Researcher: A lone tryptophan sits among the helices that form this site on the flagellar protein FliT, from Gammaproteobacteria. The target sequence is: MPSDLQRLDSILADTEKLIQLAQEGEWDTVVKLEKARDTDIQHLFETPPDIEAVVLAEAIQLVLDKNKILTQFLLSQRDSLRMEMSQAGHAHKAINAYLTTVNS

The starting binder is a nanobody: EVKLVESGGGLVQPGGSLRLSCAASGFTFSIFMNGWYRQTPGKQRDLVADILLGFLADYGDSVKGRFTISRDNTKNTVYLQMNSLKPEDTAVYYCAAVSRSRGSIVYWGQGTQVTVSS

In silico complex, binder last:
């Protein structure tokens, strides 16, 4: 019994931590923690959880809402990277492509 | 040492399909974004597709519905499935990997030629 509630509590805590880490720019840690959370979610739902339906539904909604926020941070980071990549590194990219072509 | 190696390019007829692979090795840190870019002579490198954290994909307008990017986390390999190929898809295709650990570092592969021609 405590294991299903303990898994849910861990998932909720990880969800809040993901937001905090994304805000801090700790993306390596975000990736590792998201993988761990995904594993815990899979384990929780291997069989119907022994958790009151209202409690479970509220927790699921909180996770979904926070995932939307995390997705917005990710999209913002992607847009920033696309700008950086379009402005930087033409000379480096051309040299790398040339050297690879000549050496292959 | 970090290394990206593309494979799967070649010559194909219009309407055909190719699957490009980008195998990553030497990474001791997480990859925030993987991508495929393409370049024709005299032009800048264009985004074809990217995928954030291995699951959130996006595509350039000209390839939506025809190309699919995916990542196999167990093999550290990113794929580009290219269907319904057109002559205008002819280019050198490059894979990229981006780390945001302690800043932004972009890694590029050597490129693989894709030629779509009758």
């Amino acid at each position: 019994m405590p294991s299903d509630l303990q898994r849910l509590d861990s998932i909720l805590a990880d969800t809040e931590k993901l937001i905090q880490l994304a805000q801090e720019g700790e993306w390596d840690t975000v990736v590792k923690l998201e993988k761990a959370r995904d594993t815990d979610i899979q384990h929780l739902f291997e069989t119907p959880p022994d958790i009151e339906a209202v409690v479970l539904a509220e927790a699921i909604q909180l996770v979904l809402d926070k995932n939307k926020i995390l997705t917005q941070f990710l999209l913002s980071q992607r847009d920033s990277l696309r700008m950086e990549m379009s402005q930087a590194g033409h000379a480096h990219k051309a040299i790398n492509a040339y050297l690879t072509t000549v050496n292959s | 040492e970090v290394k990206l190696v593309e494979s799967g390019g070649g010559l194909v007829q219009p309407g055909g399909s190719l699957r490009l692979s980008c195998a990553a090795s030497g990474f001791t840190f997480s990859i925030f974004m993987n991508g495929w870019y393409r370049q024709t002579p005299g032009k800048q490198r264009d985004l074809v597709a990217d995928i954030l954290l291995g699951f959130l994909a996006d595509y350039g307008d000209s390839v939506k519905g025809r190309f699919t990017i995916s990542r196999d986390n167990t093999k550290n390999t990113v794929y580009l499935q290219m269907n319904s190929l057109k002559p205008e898809d002819t280019a050198v295709y490059y894979c990229a990997a981006v780390s945001r650990s302690r800043g932004s570092i972009v890694y590029w592969g050597q490129g693989t030629q894709v030629t779509v021609s009758s």

Modeller: Every structure and binding outcome here is a computer prediction, with nothing measured. Numbering runs sequentially along each chain, without an antibody scheme.

Researcher: Is binding diminished in the L53→A mutant, in CDR2?

Modeller: No, predicted binding is about the same. Leucine touches the target's V31 and L74, while alanine reaches only L74. The binder shifts and gains contacts that may compensate, including a salt bridge from its D50 to target R78. The starting design remains the current lead.

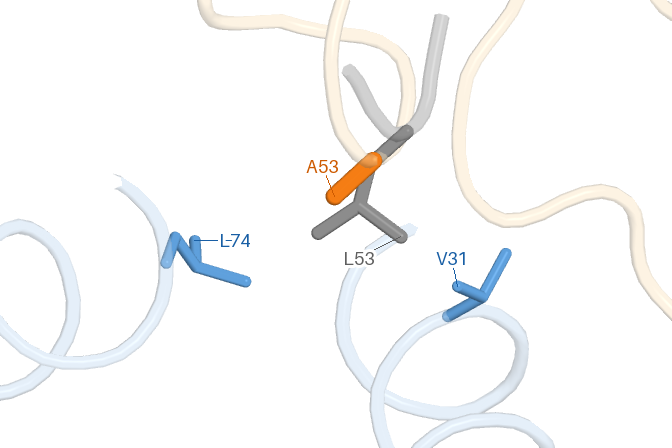
L53→A near target V31 and L74, with the old side chain gray, the new one orange and target residues blue. The close-ups each come from a single predicted structure, whose polar contacts are dashed; the text counts only contacts that most of the models share.

Researcher: If we swap in F32→L, L56→P and S101→T, one in each CDR, does the binder hold on differently?

Modeller: Yes, it is predicted to lose hold, so these are dropped. Originally F32 nestles against target W27, L74, Q77 and L81, while L56 meets target L75 and S101 meets target D28. The mutant cannot be placed reliably, and no single change can be blamed.

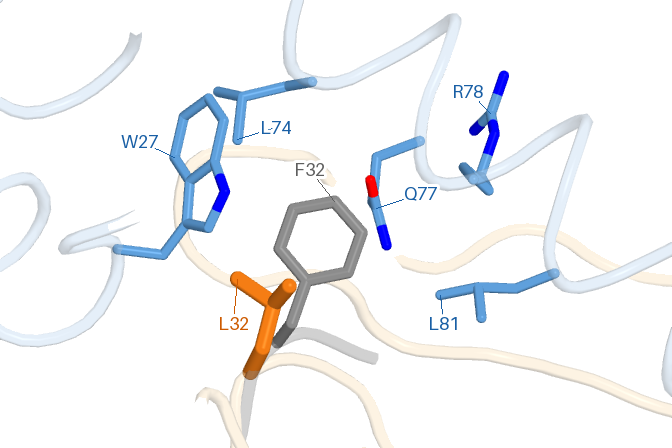
F32→L among target W27, L74, Q77, R78 and L81.

Researcher: Should D50→R, in CDR2, be avoided?

Modeller: Yes, predicted binding drops. The aspartate forms a salt bridge with target R82, and the mutant has no dependable docking arrangement. Placing a positive charge near the target's R78 and R82 probably turns attraction into repulsion.

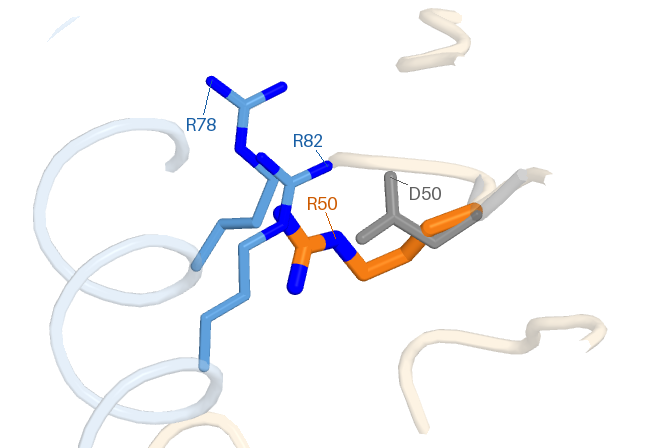
D50→R laid onto the earlier pose, beside target R78 and R82.

Researcher: How would you describe the impact of F29→S, in CDR1?

Modeller: Positive, by prediction, and this becomes the current lead. Either residue only grazes target D28, so local contacts don't explain the gain. The binder does shift, bringing its L56 against target L74.

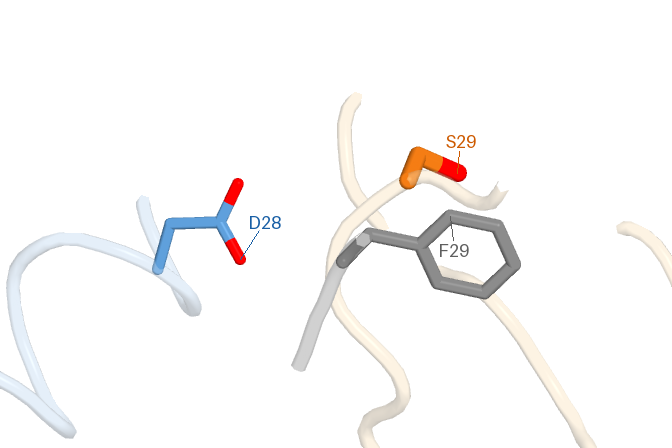
F29→S near target D28.

Researcher: Does S30→H, next door, diminish binding?

Modeller: No, computed binding is much the same, and serine stays. S30 rests against target W27 and D28 and hydrogen-bonds to D28, whereas histidine, in a shifted pose, merely brushes that area. The contacts don't show why this costs so little.

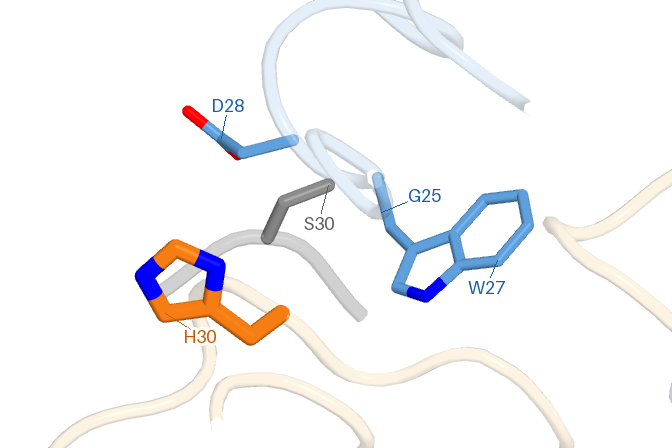
S30→H near target G25, W27 and D28.

Researcher: With S30→D and F32→Y in CDR1, plus D58→Y in CDR2, is the hold any different?

Modeller: Yes, it is predicted to be far weaker, with no trustworthy pose. Aspartate may repel target D28, and tyrosine at 32 adds a hydroxyl in largely nonpolar surroundings. Tyrosine at 58 cannot reproduce the salt bridges to target R78 and R82. Any of these could contribute.

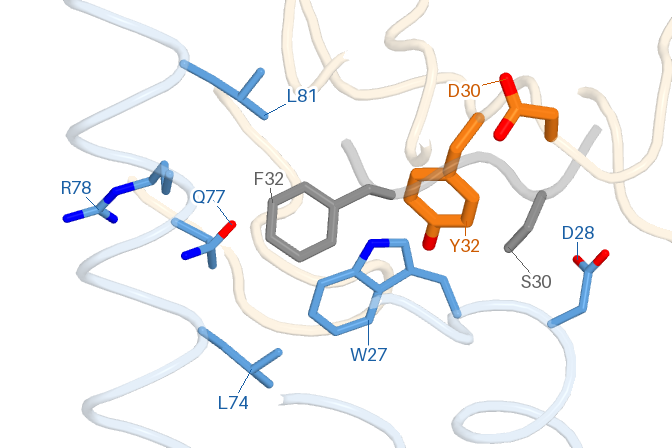
F32→Y and S30→D laid onto the earlier pose, near target W27, D28, L74 and L81.

Researcher: Should we avoid L52→I in CDR2 together with R100→T in CDR3?

Modeller: No, the pair boosts predicted binding and joins the current lead. Isoleucine keeps leucine's contacts with target L74 and R78. R100 hydrogen-bonds to target Q77 and, through its backbone, to W27; threonine hydrogen-bonds to W27 as the binder resettles. The shorter side chain may fit better, though this mutant cannot separate the changes.

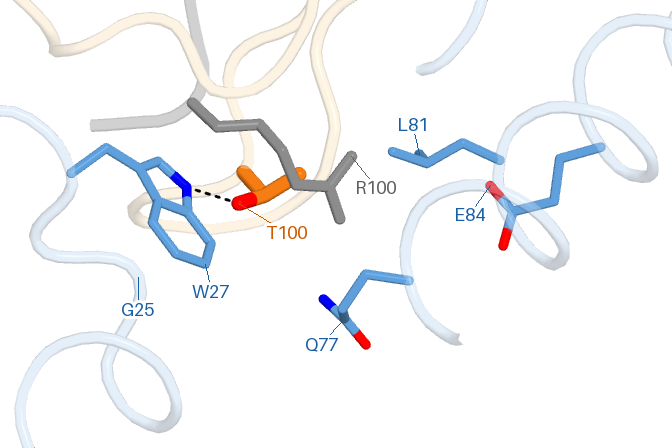
R100→T near target W27, Q77 and L81.

Researcher: What is the impact of F55→D in CDR2 with G103→S and V106→A in CDR3?

Modeller: Positive in the model, and all three carry forward. Positions 55 and 103 have no consistent target contact before or after, and alanine, like valine, touches target M85. The pose moves: binder M33 trades target R78 for M85, W108 leaves target H92, and R102 pairs with target E26. Which change helps is unresolved.

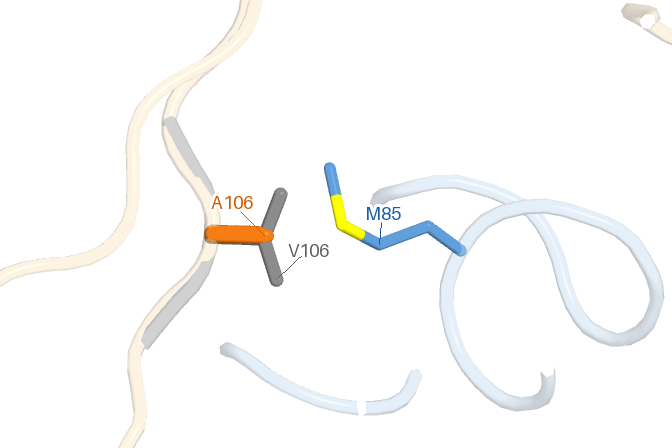
V106→A beside target M85, with the old binder laid onto the new pose.

Researcher: Is binding diminished with I52→V in CDR2 and T100→R and R102→Y in CDR3?

Modeller: Yes, predicted binding falls sharply. Valine still meets target L74 and R78. However, T100 by now lies against target W27 and D28 and hydrogen-bonds to D28, and arginine hardly reaches them. Tyrosine also gives up the salt bridge to target E26. The CDR3 changes look likelier culprits, but neither is isolated here.

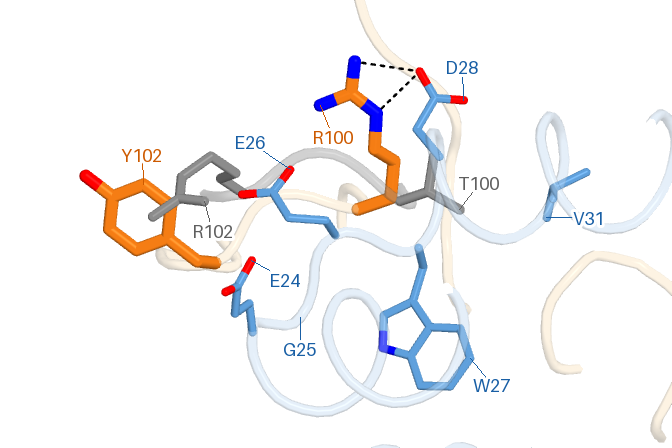
T100→R and R102→Y near target E26, W27 and D28.

Researcher: If we swap in T100→R alone, does the binder hold on differently?

Modeller: Yes, its modelled hold is far weaker, so threonine stays. Arginine keeps contact with target W27 but loses D28, and binder S30 slips off target V31. This suggests a small polar residue suits the spot, and that threonine contributed to the earlier paired gain.

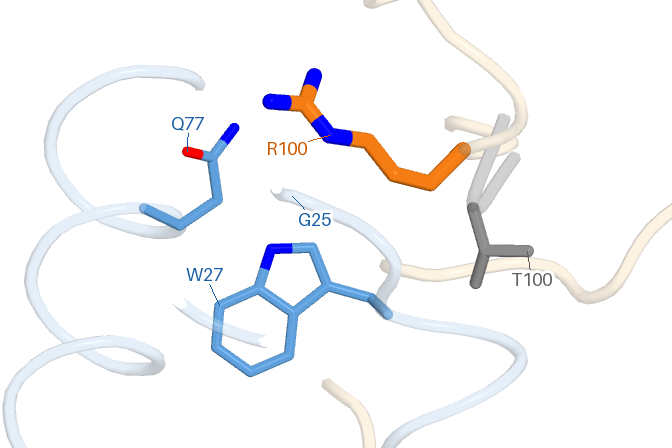
T100→R near target G25, W27 and Q77, with the old binder laid onto the new pose.

Researcher: Should L53→V, in CDR2, be avoided?

Modeller: No, it improves predicted binding and becomes the current lead. Valine keeps target V31 and L74 and adds E34. Binder S30 regains hydrogen bonds to target D28, although R102 loses target E26. A compact, branched side chain may fit best, since alanine in the starting design loses V31 and brings no gain.

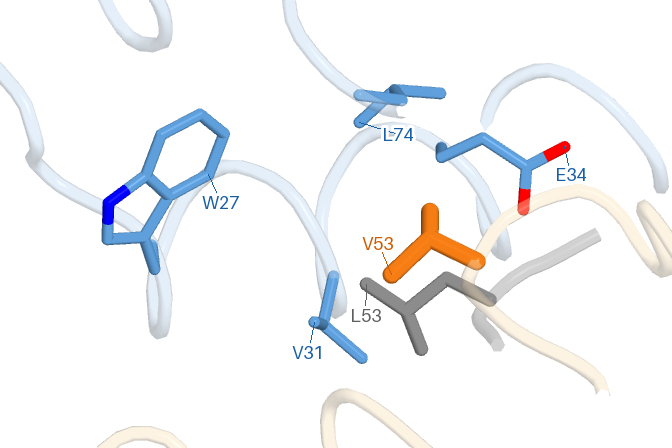
L53→V among target W27, V31, E34 and L74.

Researcher: How would you describe the impact of D50→T with I52→L, both in CDR2?

Modeller: Strongly negative, the model predicts. The salt bridge to target R82 becomes a hydrogen bond, while leucine still touches target L74 and R78. The binder shifts, and its S30 loses target V31 and the hydrogen bonds to D28. The missing charge is a plausible cause, though leucine could share the blame.

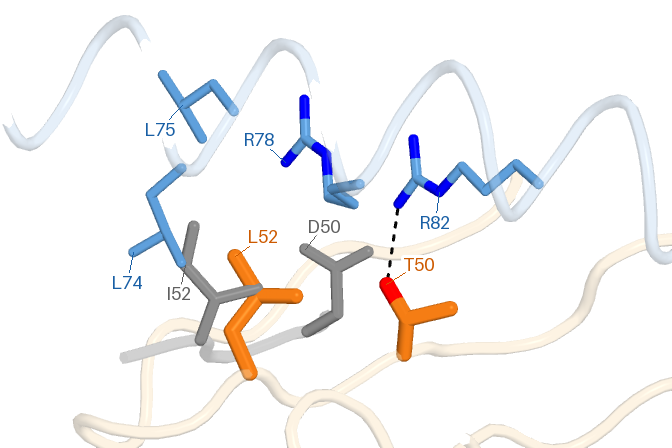
I52→L and D50→T near target L74, L75, R78 and R82.

Researcher: Is binding diminished in the I31→F mutant, in CDR1?

Modeller: Yes, it is predicted to weaken. Isoleucine only skims target V31, and phenylalanine finds no lasting partner. The ring's bulk may displace the loop, since binder S30 loses its hydrogen bonds to target D28 and V53 leaves target E34.

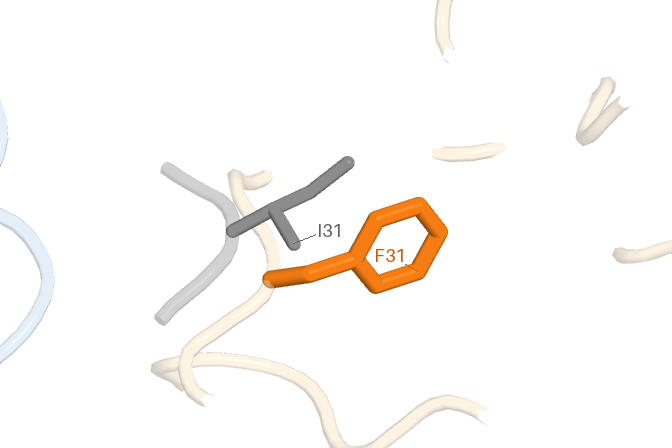
I31→F, with no target residue close enough to draw.

Researcher: If D50→R goes into the current lead, does the hold change?

Modeller: Yes, it is expected to weaken greatly. Again the acidic partner of target R82 is gone and no reliable pose emerges. The gains elsewhere apparently cannot offset this charge reversal.

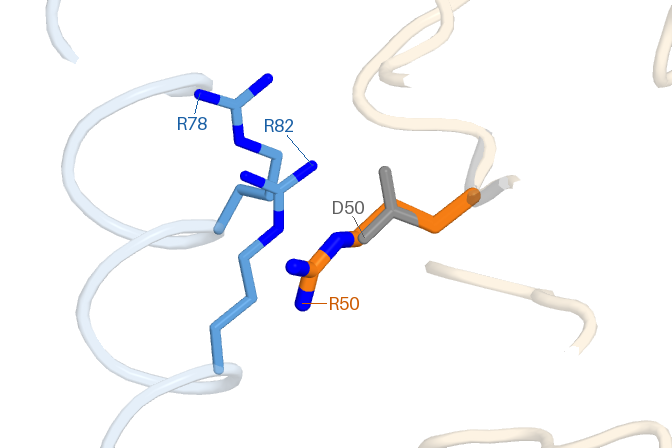
D50→R overlaid on the preceding lead's pose, near target R78 and R82.

Researcher: Should we avoid V53→R, in CDR2?

Modeller: Yes, computed binding drops steeply. Arginine forms a salt bridge with target E34 and keeps L74, but loses V31, while binder I105 comes off target E84. Alanine also loses V31 without harm, so the trouble may be fitting a long, charged side chain into a partly nonpolar patch. A new salt bridge need not be a net gain.

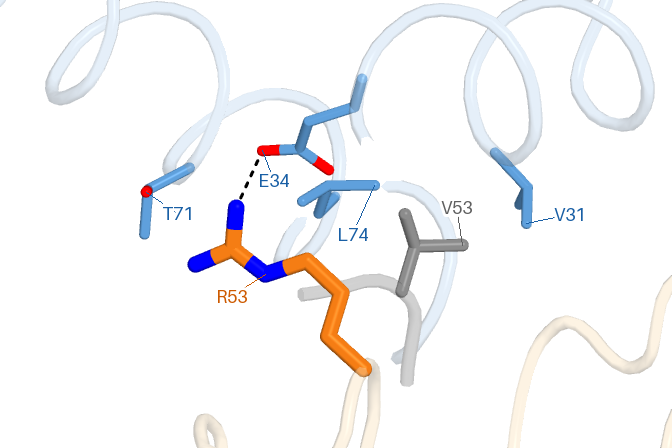
V53→R near target V31, E34, T71 and L74.

Researcher: What is the impact of I52→E with D58→A, both in CDR2?

Modeller: Very negative, by prediction, and the mutant has no convincing placement. Glutamate puts a charge where isoleucine lies against target L74 and R78, and alanine cannot form D58's salt bridges to target R78 and R82. The net charge is unchanged, so where the acid sits probably matters.

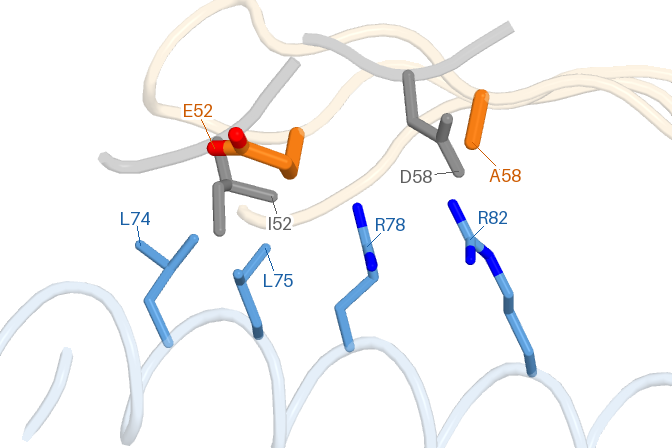
I52→E and D58→A near target L74, L75, R78 and R82.

Researcher: Which design comes out best overall?

Modeller: The one carrying F29→S, L52→I, L53→V, F55→D, R100→T, G103→S and V106→A. It has a confidently modelled interface and is predicted to bind far better than the start: EVKLVESGGGLVQPGGSLRLSCAASGFTSSIFMNGWYRQTPGKQRDLVADIIVGDLADYGDSVKGRFTISRDNTKNTVYLQMNSLKPEDTAVYYCAAVSTSRSSIAYWGQGTQVTVSS

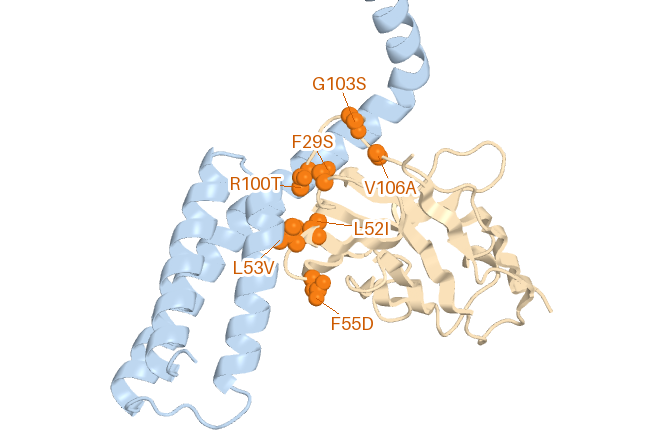
The final complex, with the target pale blue, the binder pale orange and side chains that differ from the start as orange spheres.

Researcher: What does this target want from a binder?

Modeller: The predictions favor acidic side chains at binder positions 50 and 58, facing target R82 and R78, with the cleanest evidence at 50. Alongside them runs a nonpolar surface: binder F32 against target W27, L74 and L81, I52 against L74 and R78, and a compact V53 against V31, E34 and L74. Binder Y37, V98, I105, A106 and W108 gather around target M85, though their individual roles are untested.

Near target D28, the predictions favor small hydrogen-bonding residues, especially threonine at binder position 100. Serine fits at 30, although histidine is tolerated. They disfavor arginine at 50, 53 or 100, phenylalanine at 31, and the combinations that remove the acid at 50 or 58.